Antibody mutations against the sulfur carrier protein ThiS

Target, ThiS from Bacteroidota: MNVIVNNKTVELPDAAGINALLAQLNITSPQGIAIAINEQVLPKSEWESCTLKNNDAVLLIRATQGG

Starting antibody Fv, with heavy (H:) and light (L:) chains each numbered sequentially: VH: QVQLVQSGAEVKKPGASVKVSCKASGYTARYVRIHWVRQAPGQGLEWMGETVLRVDYTTYNEKFKGKATMTRDTSTSTAYMELSSLRSEDTAVYYCTIDDGSINGLEYWGQGTLVTVSS VL: DIVMTQTPLSLSVTPGQPASISCRSSQSLDENDPLGSLEWYLQKPGQSPKLLIYKISNRASGVPDRFSGSGSGTGFTLKISRVEAEDVGVYYCFQGGVLPGTFGGGTKLEIK

Predicted structure:
């Protein structure tokens, strides 16, 4: 399946989760990253349970540590 | 062709506020980030923060928290930056610049908005 | 914050001669960071900044091939193989991979 990450097409296995996405992008340290899917921020607590769908619009964003 | 058009120059007294606008057009990407960059007279460039036009997510340089408030109106493709409690050291040119993710760089810049704070 | 230190602060170059500008970061920069890496900008007199180089060594659209970027880790260089009159201005390095984004202090290029 294809998803769109930071406005670029990325090919993933069907029913891939967030960890598969990060691995495909060679992101080994996801600290300081926030994710939005289809214009909504995805809290980190929901990353493990999230399943991506074909043509999902994903944004990777720089995040600050809480203060 | 991507363009950023900023609101015009402002002259303000200390203690006032100012709201600078930045209208983006000609981009095709779903997600674009609008960054704000400050340049005081005769000085270098300073990154102030960013907002995402289609996501409720804004990041500030800690130096400008409480001074700057960055908002957006997705329906008009316009980003805003409000500066509060203006002081003379807030006199600067304020640029907006767009990052559409294609090269992960600040490829397109607005013309700049001069804000002058004088007593 | 990552401190970006540029050298020299200014340089004066005879047209047709090469120029080299250094940028050093206080922490190692990841050249493969998908959210941003080391960039170079030129601000010509009276103009907005313009992107020259992104991801250390890639020229932005419309930038002449006399401009080149290199480096890794904490040390980065912008080179101009043959300086032309239109290259006058202030050059800034920038990192946007680690918040807050930070610019170098600038290097002023003049023609002598």
């Amino acid at each position: 399946m294809n998803v769109i990450v930071n406005n670029k097409t990325v090919e993933l296995p069907d029913a891939a989760g967030i960890n598969a996405l990060l691995a495909q992008l060679n992101i080994t340290s996801p600290q300081g990253i926030a994710i939005a899917i289809n214009e909504q921020v995805l809290p980190k607590s929901e990353w493990e349970s999230c399943t991506l769908k074909n043509n999902d619009a994903v944004l990777l964003i720089r995040a600050t540590q809480g203060g | 062709q991507v363009q950023l058009v900023q609101s015009g120059a402002e002259v303000k007294k200390p203690g006032a506020s100012v709201k600078v606008s930045c209208k983006a057009s000609g981009y095709t990407a779903r997600y674009v980030r609008i960054h704000w960059v400050r340049q005081a007279p005769g000085q270098g460039l300073e990154w102030m923060g960013e907002t995402v036009l289609r996501v409720d997510y804004t990041t500030y340089n800690e130096k400008f928290k409480g001074k700057a408030t960055m908002t957006r109106d997705t329906s008009t493709s316009t980003a805003y930056m409000e500066l509060s409690s203006l002081r003379s050291e807030d006199t600067a040119v304020y640029y907006c610049t767009i990052d559409d993710g294609s090269i992960n760089g600040l490829e397109y810049w607005g013309q700049g908005t001069l804000v002058t704070v004088s007593s | 914050d990552i401190v970006m230190t540029q050298t020299p602060l200014s340089l004066s170059v005879t047209p047709g001669q090469p120029a080299s500008i250094s940028c050093r970061s206080s922490q190692s920069l990841d050249e493969n960071d998908p959210l941003g890496s080391l960039e170079w900008y030129l601000q010509k007199p009276g103009q907005s900044p313009k992107l020259l180089i992104y991801k250390i060594s890639n020229r932005a659209s419309g930038v002449p091939d006399r401009f080149s970027g290199s480096g890794s880790g904490t040390g980065f260089t912008l080179k101009i193989s043959r300086v032309e009159a239109e290259d006058v201005g202030v050059y800034y390095c920038f990192q946007g991979g680690v918040l807050p984004g930070t610019f170098g202090g600038g290097t002023k290029l003049e023609i002598k």

Every structure and every change in binding described here is a computed prediction, not a measurement.

Q: Does H:p.Val52Pro, in CDR-H2, retain, exceed or fall short of the binding of the starting design, the initial reference?

A: It exceeds it in the prediction and becomes the reference. Proline rests against target Leu59, as valine does. Nearby, H:Val55 now reaches Leu59, and H:Thr59 meets target Arg62 and hydrogen-bonds to its backbone, while L:Leu99 loses contact with target Arg62 and Ala63. The rigid ring may help by shaping the loop.

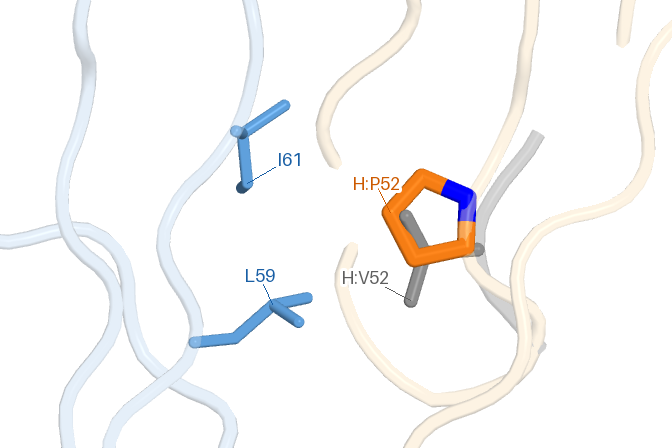
H:p.Val52Pro, with the old side chain gray, the new one orange, and target Leu59 and Ile61 blue. Only one of the repeated predictions is pictured each time, with dashes for its possible hydrogen bonds; the text counts only contacts that most of the models share.

Q: Is H:p.Ala29Phe, in CDR-H1, a neutral mutation as far as binding goes?

A: No, it is predicted to be detrimental, and alanine stays. Either residue lies against target Asn7, so the large ring finds no new partner. The contacts do not explain the loss.

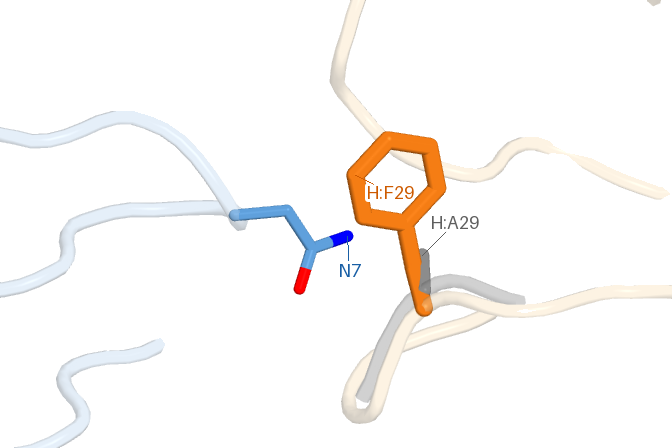
H:p.Ala29Phe beside target Asn7.

Q: With H:p.Arg33Phe, in CDR-H1, does the antibody become less sticky toward the target?

A: No, it is modelled as stickier, and this candidate becomes the reference. Arginine hydrogen-bonds to the backbone of target Leu60 but puts its positive charge near target Arg62. Phenylalanine instead covers target Leu59 and Ile61, and H:Pro52 also reaches Ile61. Trading charge repulsion for hydrophobic packing probably outweighs the lost bond.

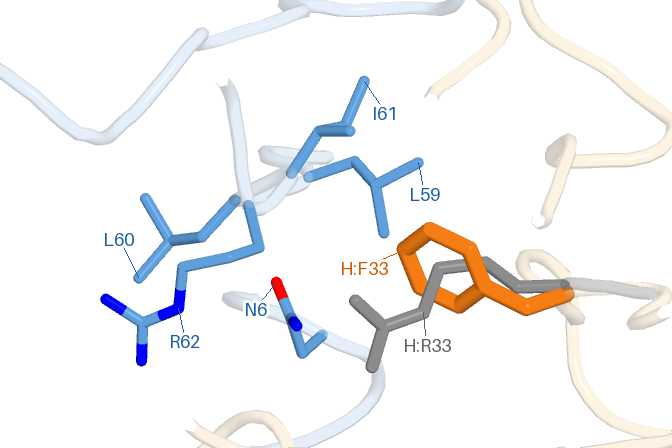
H:p.Arg33Phe with target Leu59, Leu60, Ile61 and Arg62.

Q: True or false: the candidate with L:p.Gly96Asn, in CDR-L3, binds less tightly than the reference.

A: False; it is predicted to bind more tightly, and the mutation is carried forward. Glycine has no stable contact with the target, whereas asparagine hydrogen-bonds to target Arg62 through both backbone and side chain. These polar bonds plausibly make up for packing lost elsewhere in the light chain.

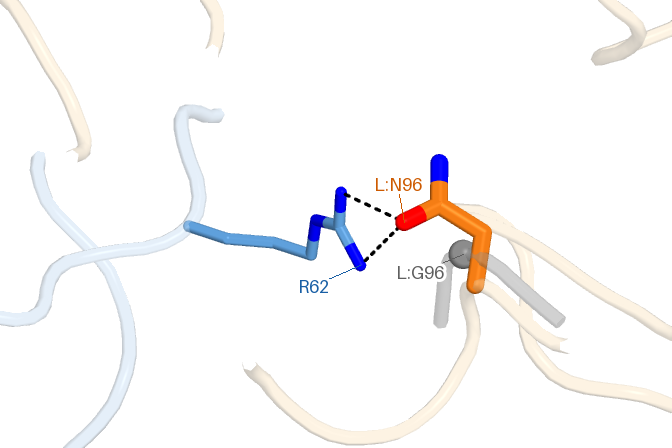
L:p.Gly96Asn beside target Arg62.

Q: Is binding enhanced by H:p.Arg30Thr, in CDR-H1?

A: No, computed binding is diminished, and the reference stands. Arginine forms a salt bridge with target Glu39 and leans on target Ala57; the short, uncharged threonine only grazes target Asn7. Neighbouring H:Tyr31 also loses its bonds to the backbone of Glu39 and Ala57, suggesting that arginine both supplies charge and helps position the loop.

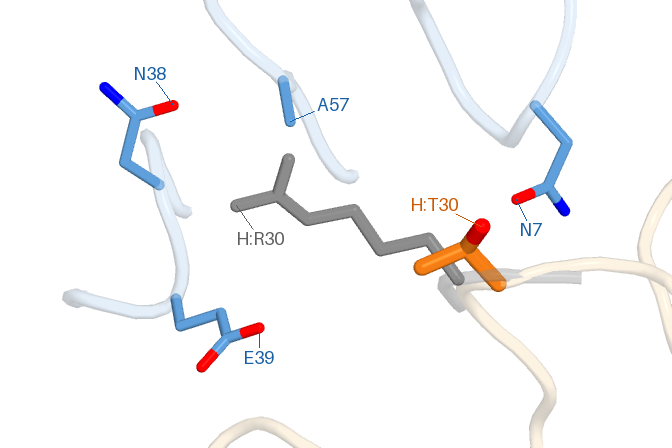
H:p.Arg30Thr with target Asn7, Asn38, Glu39 and Ala57.

Q: Determine whether H:p.Gly101Asn, in CDR-H3, retains, exceeds or falls short of the binding of the reference.

A: It retains about the same predicted binding and is not adopted. Glycine skims target Asn7 and Lys8, while asparagine sits against target Asn6 and makes a backbone hydrogen bond to Lys8. The extra contacts bring no clear benefit, perhaps because polar groups must shed water to form them.

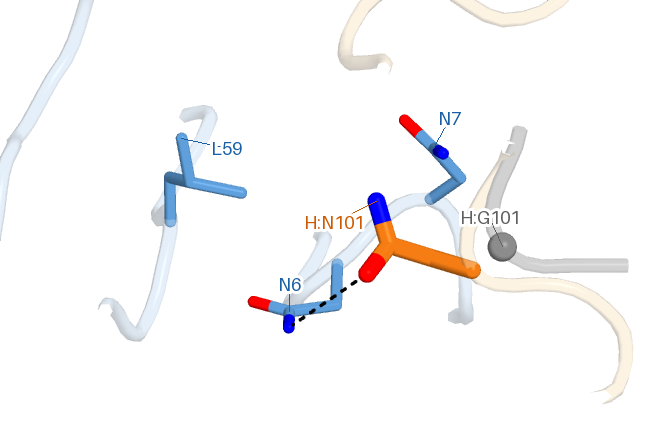
H:p.Gly101Asn with target Asn6, Asn7 and Leu59.

Q: Is H:p.Glu50Trp, in CDR-H2, neutral for binding?

A: No, it is predicted to be highly detrimental, so glutamate stays. Tryptophan lies against target Arg62 but cannot replace glutamate's salt bridge to it, and H:Thr59 loses its bond to the Arg62 backbone. Some contacts form elsewhere, but the charge pairing appears to matter much more.

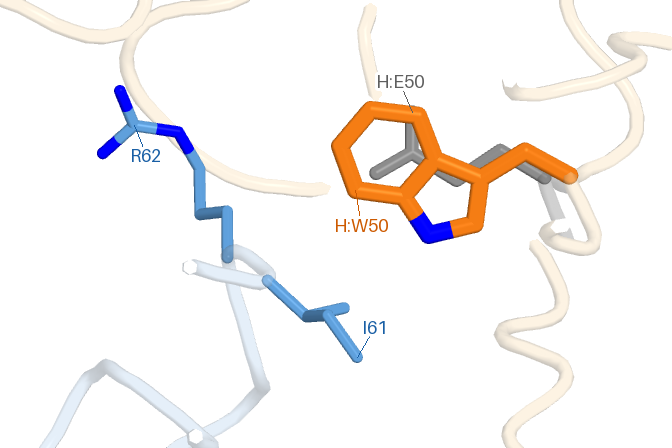
H:p.Glu50Trp with target Ile61 and Arg62.

Q: Does L:p.Leu99Gly, in CDR-L3, make the antibody less sticky toward the target?

A: Yes, it is less sticky in the model, and the reference is unchanged. Leucine nestles against target Arg62 and Thr64, whereas glycine hardly reaches Arg62. Removing the side chain probably leaves this patch poorly covered, and may also loosen the loop.

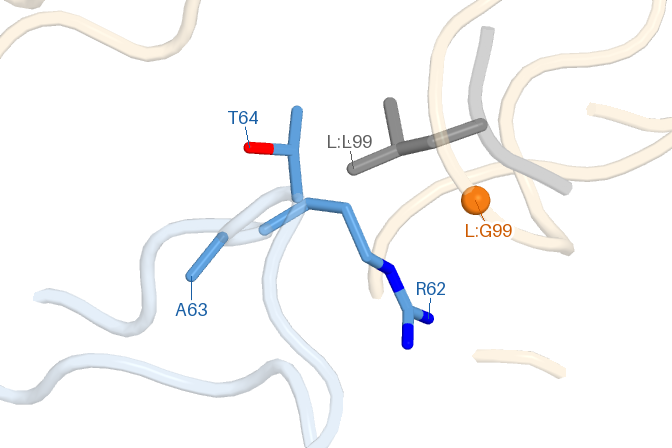
L:p.Leu99Gly with target Arg62, Ala63 and Thr64.

Q: True or false: the candidate with H:p.Thr59Pro, in CDR-H2, binds less tightly than the reference.

A: True, it is expected to bind less tightly and is set aside. Threonine touches target Arg62 and hydrogen-bonds to its backbone. Proline, which cannot donate a hydrogen bond, contacts target Ile61 instead. That lost bond is a likely cause, although H:Tyr31 also gives up bonds to the target backbone.

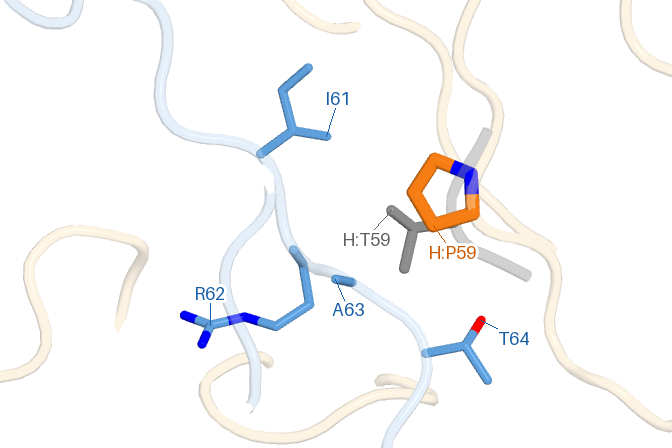
H:p.Thr59Pro with target Ile61, Arg62, Ala63 and Thr64.

Q: Is binding enhanced by L:p.Leu99Ile?

A: No, predicted binding is essentially unaltered, and leucine stays. Isoleucine keeps the contact with target Arg62 but not Thr64, and the side chain of L:Asn96 loses its bond to Arg62. Together with the glycine result, this suggests that aliphatic bulk against Arg62 counts for more than its exact shape.

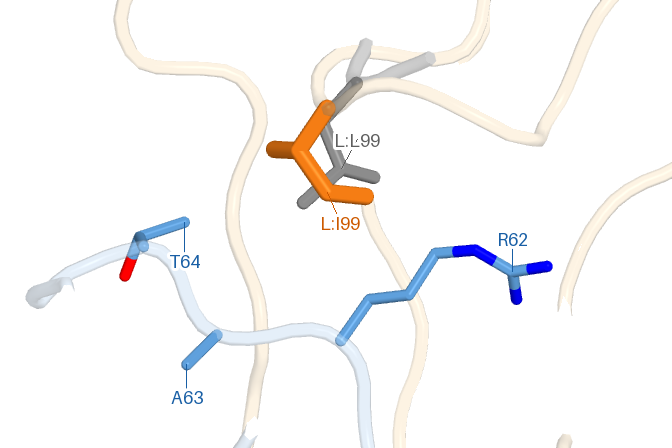
L:p.Leu99Ile with target Arg62, Ala63 and Thr64.

Q: Determine whether H:p.Tyr31Glu, in CDR-H1, retains, exceeds or falls short of the binding of the reference.

A: It falls far short in the prediction and is dropped. Tyrosine fits against target Glu39, Ala57 and Leu59, hydrogen-bonding to the Glu39 side chain and the backbone of Glu39 and Ala57. Glutamate keeps only the Leu59 contact and this position's backbone bond to target Asn7. Its negative charge may also repel Glu39.

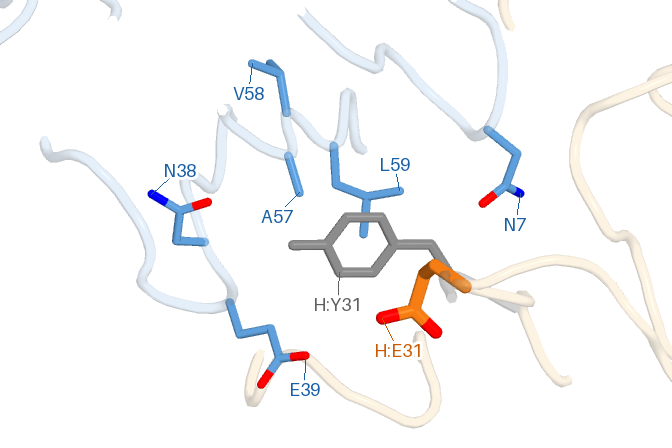
H:p.Tyr31Glu with target Asn7, Glu39, Ala57 and Leu59.

Q: Is H:p.Tyr31Ala a neutral mutation for binding?

A: No, it is computed to be detrimental, and tyrosine stays. Alanine preserves the backbone bond to target Asn7 but none of tyrosine's side-chain contacts. The penalty is smaller than with glutamate, consistent with an acidic group costing more here than an empty space.

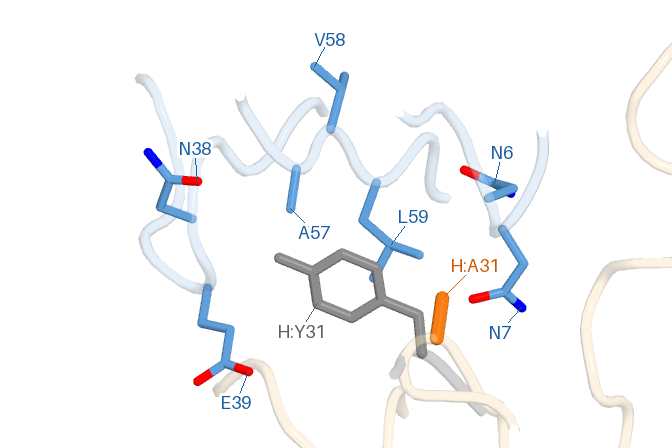
H:p.Tyr31Ala with target Asn7, Glu39, Ala57 and Leu59.

Q: With H:p.Tyr31Ser, does the antibody become less sticky toward the target?

A: Yes, it is predicted to be less sticky, and the reference holds. Serine also keeps just the backbone bond to target Asn7. A hydroxyl alone seems insufficient without the ring that carries it out to target Glu39 and Ala57 and packs along the way.

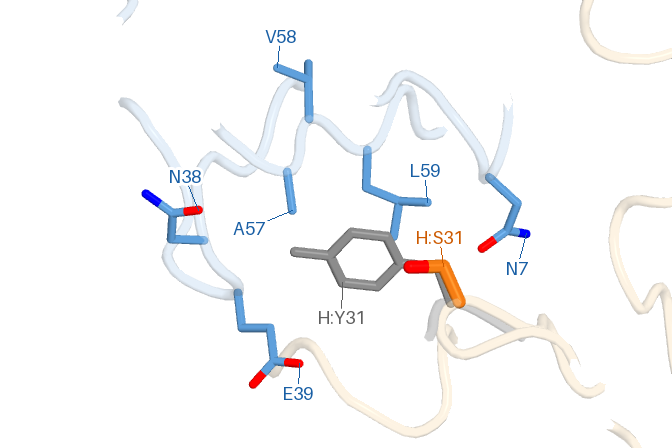
H:p.Tyr31Ser with target Asn7, Glu39, Ala57 and Leu59.

Q: True or false: the candidate with H:p.Asp56Tyr, in CDR-H2, binds less tightly than the reference.

A: False; modelled binding is roughly equal, and aspartate remains. Both residues merely brush target Val41, which probably explains why such a large change in size and charge matters so little.

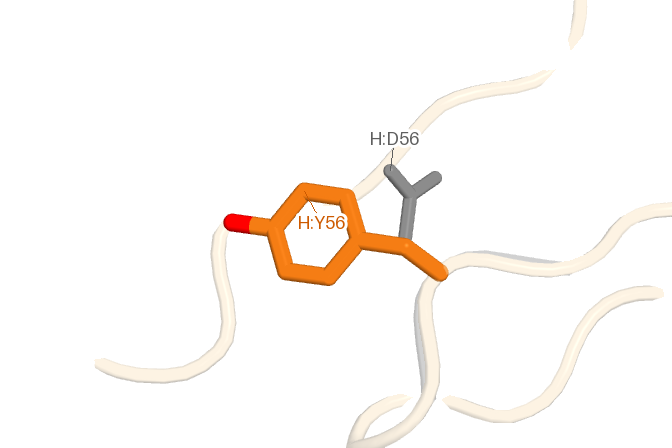
H:p.Asp56Tyr, with no target residue near enough to be drawn.

Q: Is binding enhanced by H:p.Tyr57Ile, in CDR-H2?

A: No, predicted binding is greatly diminished, and tyrosine is kept. Its ring spans target Ala34, Val41, Ile61 and Gly67, while isoleucine reaches only Val41 and Ile61. L:Asn96 also loses its side-chain bond to target Arg62. This surface seems to need the breadth of a ring as well as hydrophobicity.

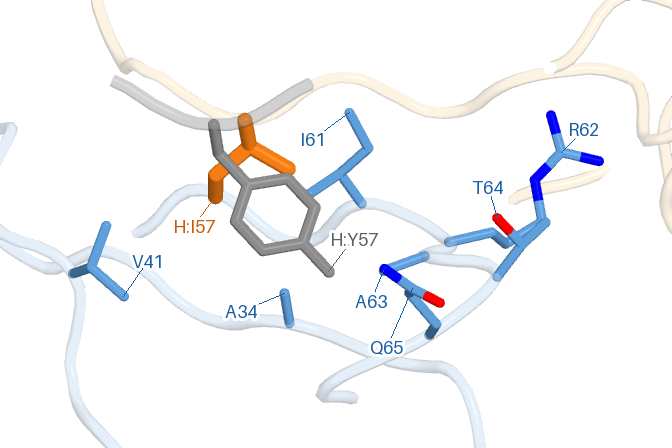
H:p.Tyr57Ile with target Ala34, Val41, Ile61 and Arg62.

The best design combines H:p.Val52Pro, H:p.Arg33Phe and L:p.Gly96Asn, and is predicted to bind far better than the starting antibody, with a confidently modelled interface.

Final sequence: VH: QVQLVQSGAEVKKPGASVKVSCKASGYTARYVFIHWVRQAPGQGLEWMGETPLRVDYTTYNEKFKGKATMTRDTSTSTAYMELSSLRSEDTAVYYCTIDDGSINGLEYWGQGTLVTVSS VL: DIVMTQTPLSLSVTPGQPASISCRSSQSLDENDPLGSLEWYLQKPGQSPKLLIYKISNRASGVPDRFSGSGSGTGFTLKISRVEAEDVGVYYCFQNGVLPGTFGGGTKLEIK

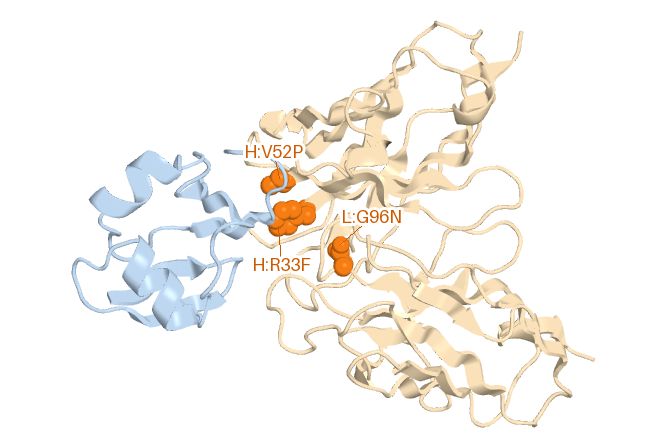
The final complex, with the target pale blue, the antibody pale orange and the mutated side chains as orange spheres.

The predictions favor a binder that covers the target's hydrophobic strand residues Leu59 and Ile61 and offers opposite charges to its Glu39 and Arg62. Aromatic H:Phe33 and H:Tyr57, with rigid H:Pro52, provide the cover. Target Glu39 pairs with positive H:Arg30 and H:Arg54 (the latter untested by mutation), and H:Tyr31 adds a ring and hydrogen bonds beside it. Target Arg62 is best served by acidic H:Glu50, hydrogen-bonding H:Thr59 and L:Asn96, and an aliphatic side chain such as L:Leu99.

The predictions disfavor placing like charges near target Glu39 or Arg62, giving up salt bridges, and shrinking H:Tyr31, H:Tyr57 or L:Leu99. They also argue against proline in place of H:Thr59 and a bulky ring in place of H:Ala29. The peripheral H:Asp56 and H:Gly101 tolerate the larger residues tried, with no predicted gain.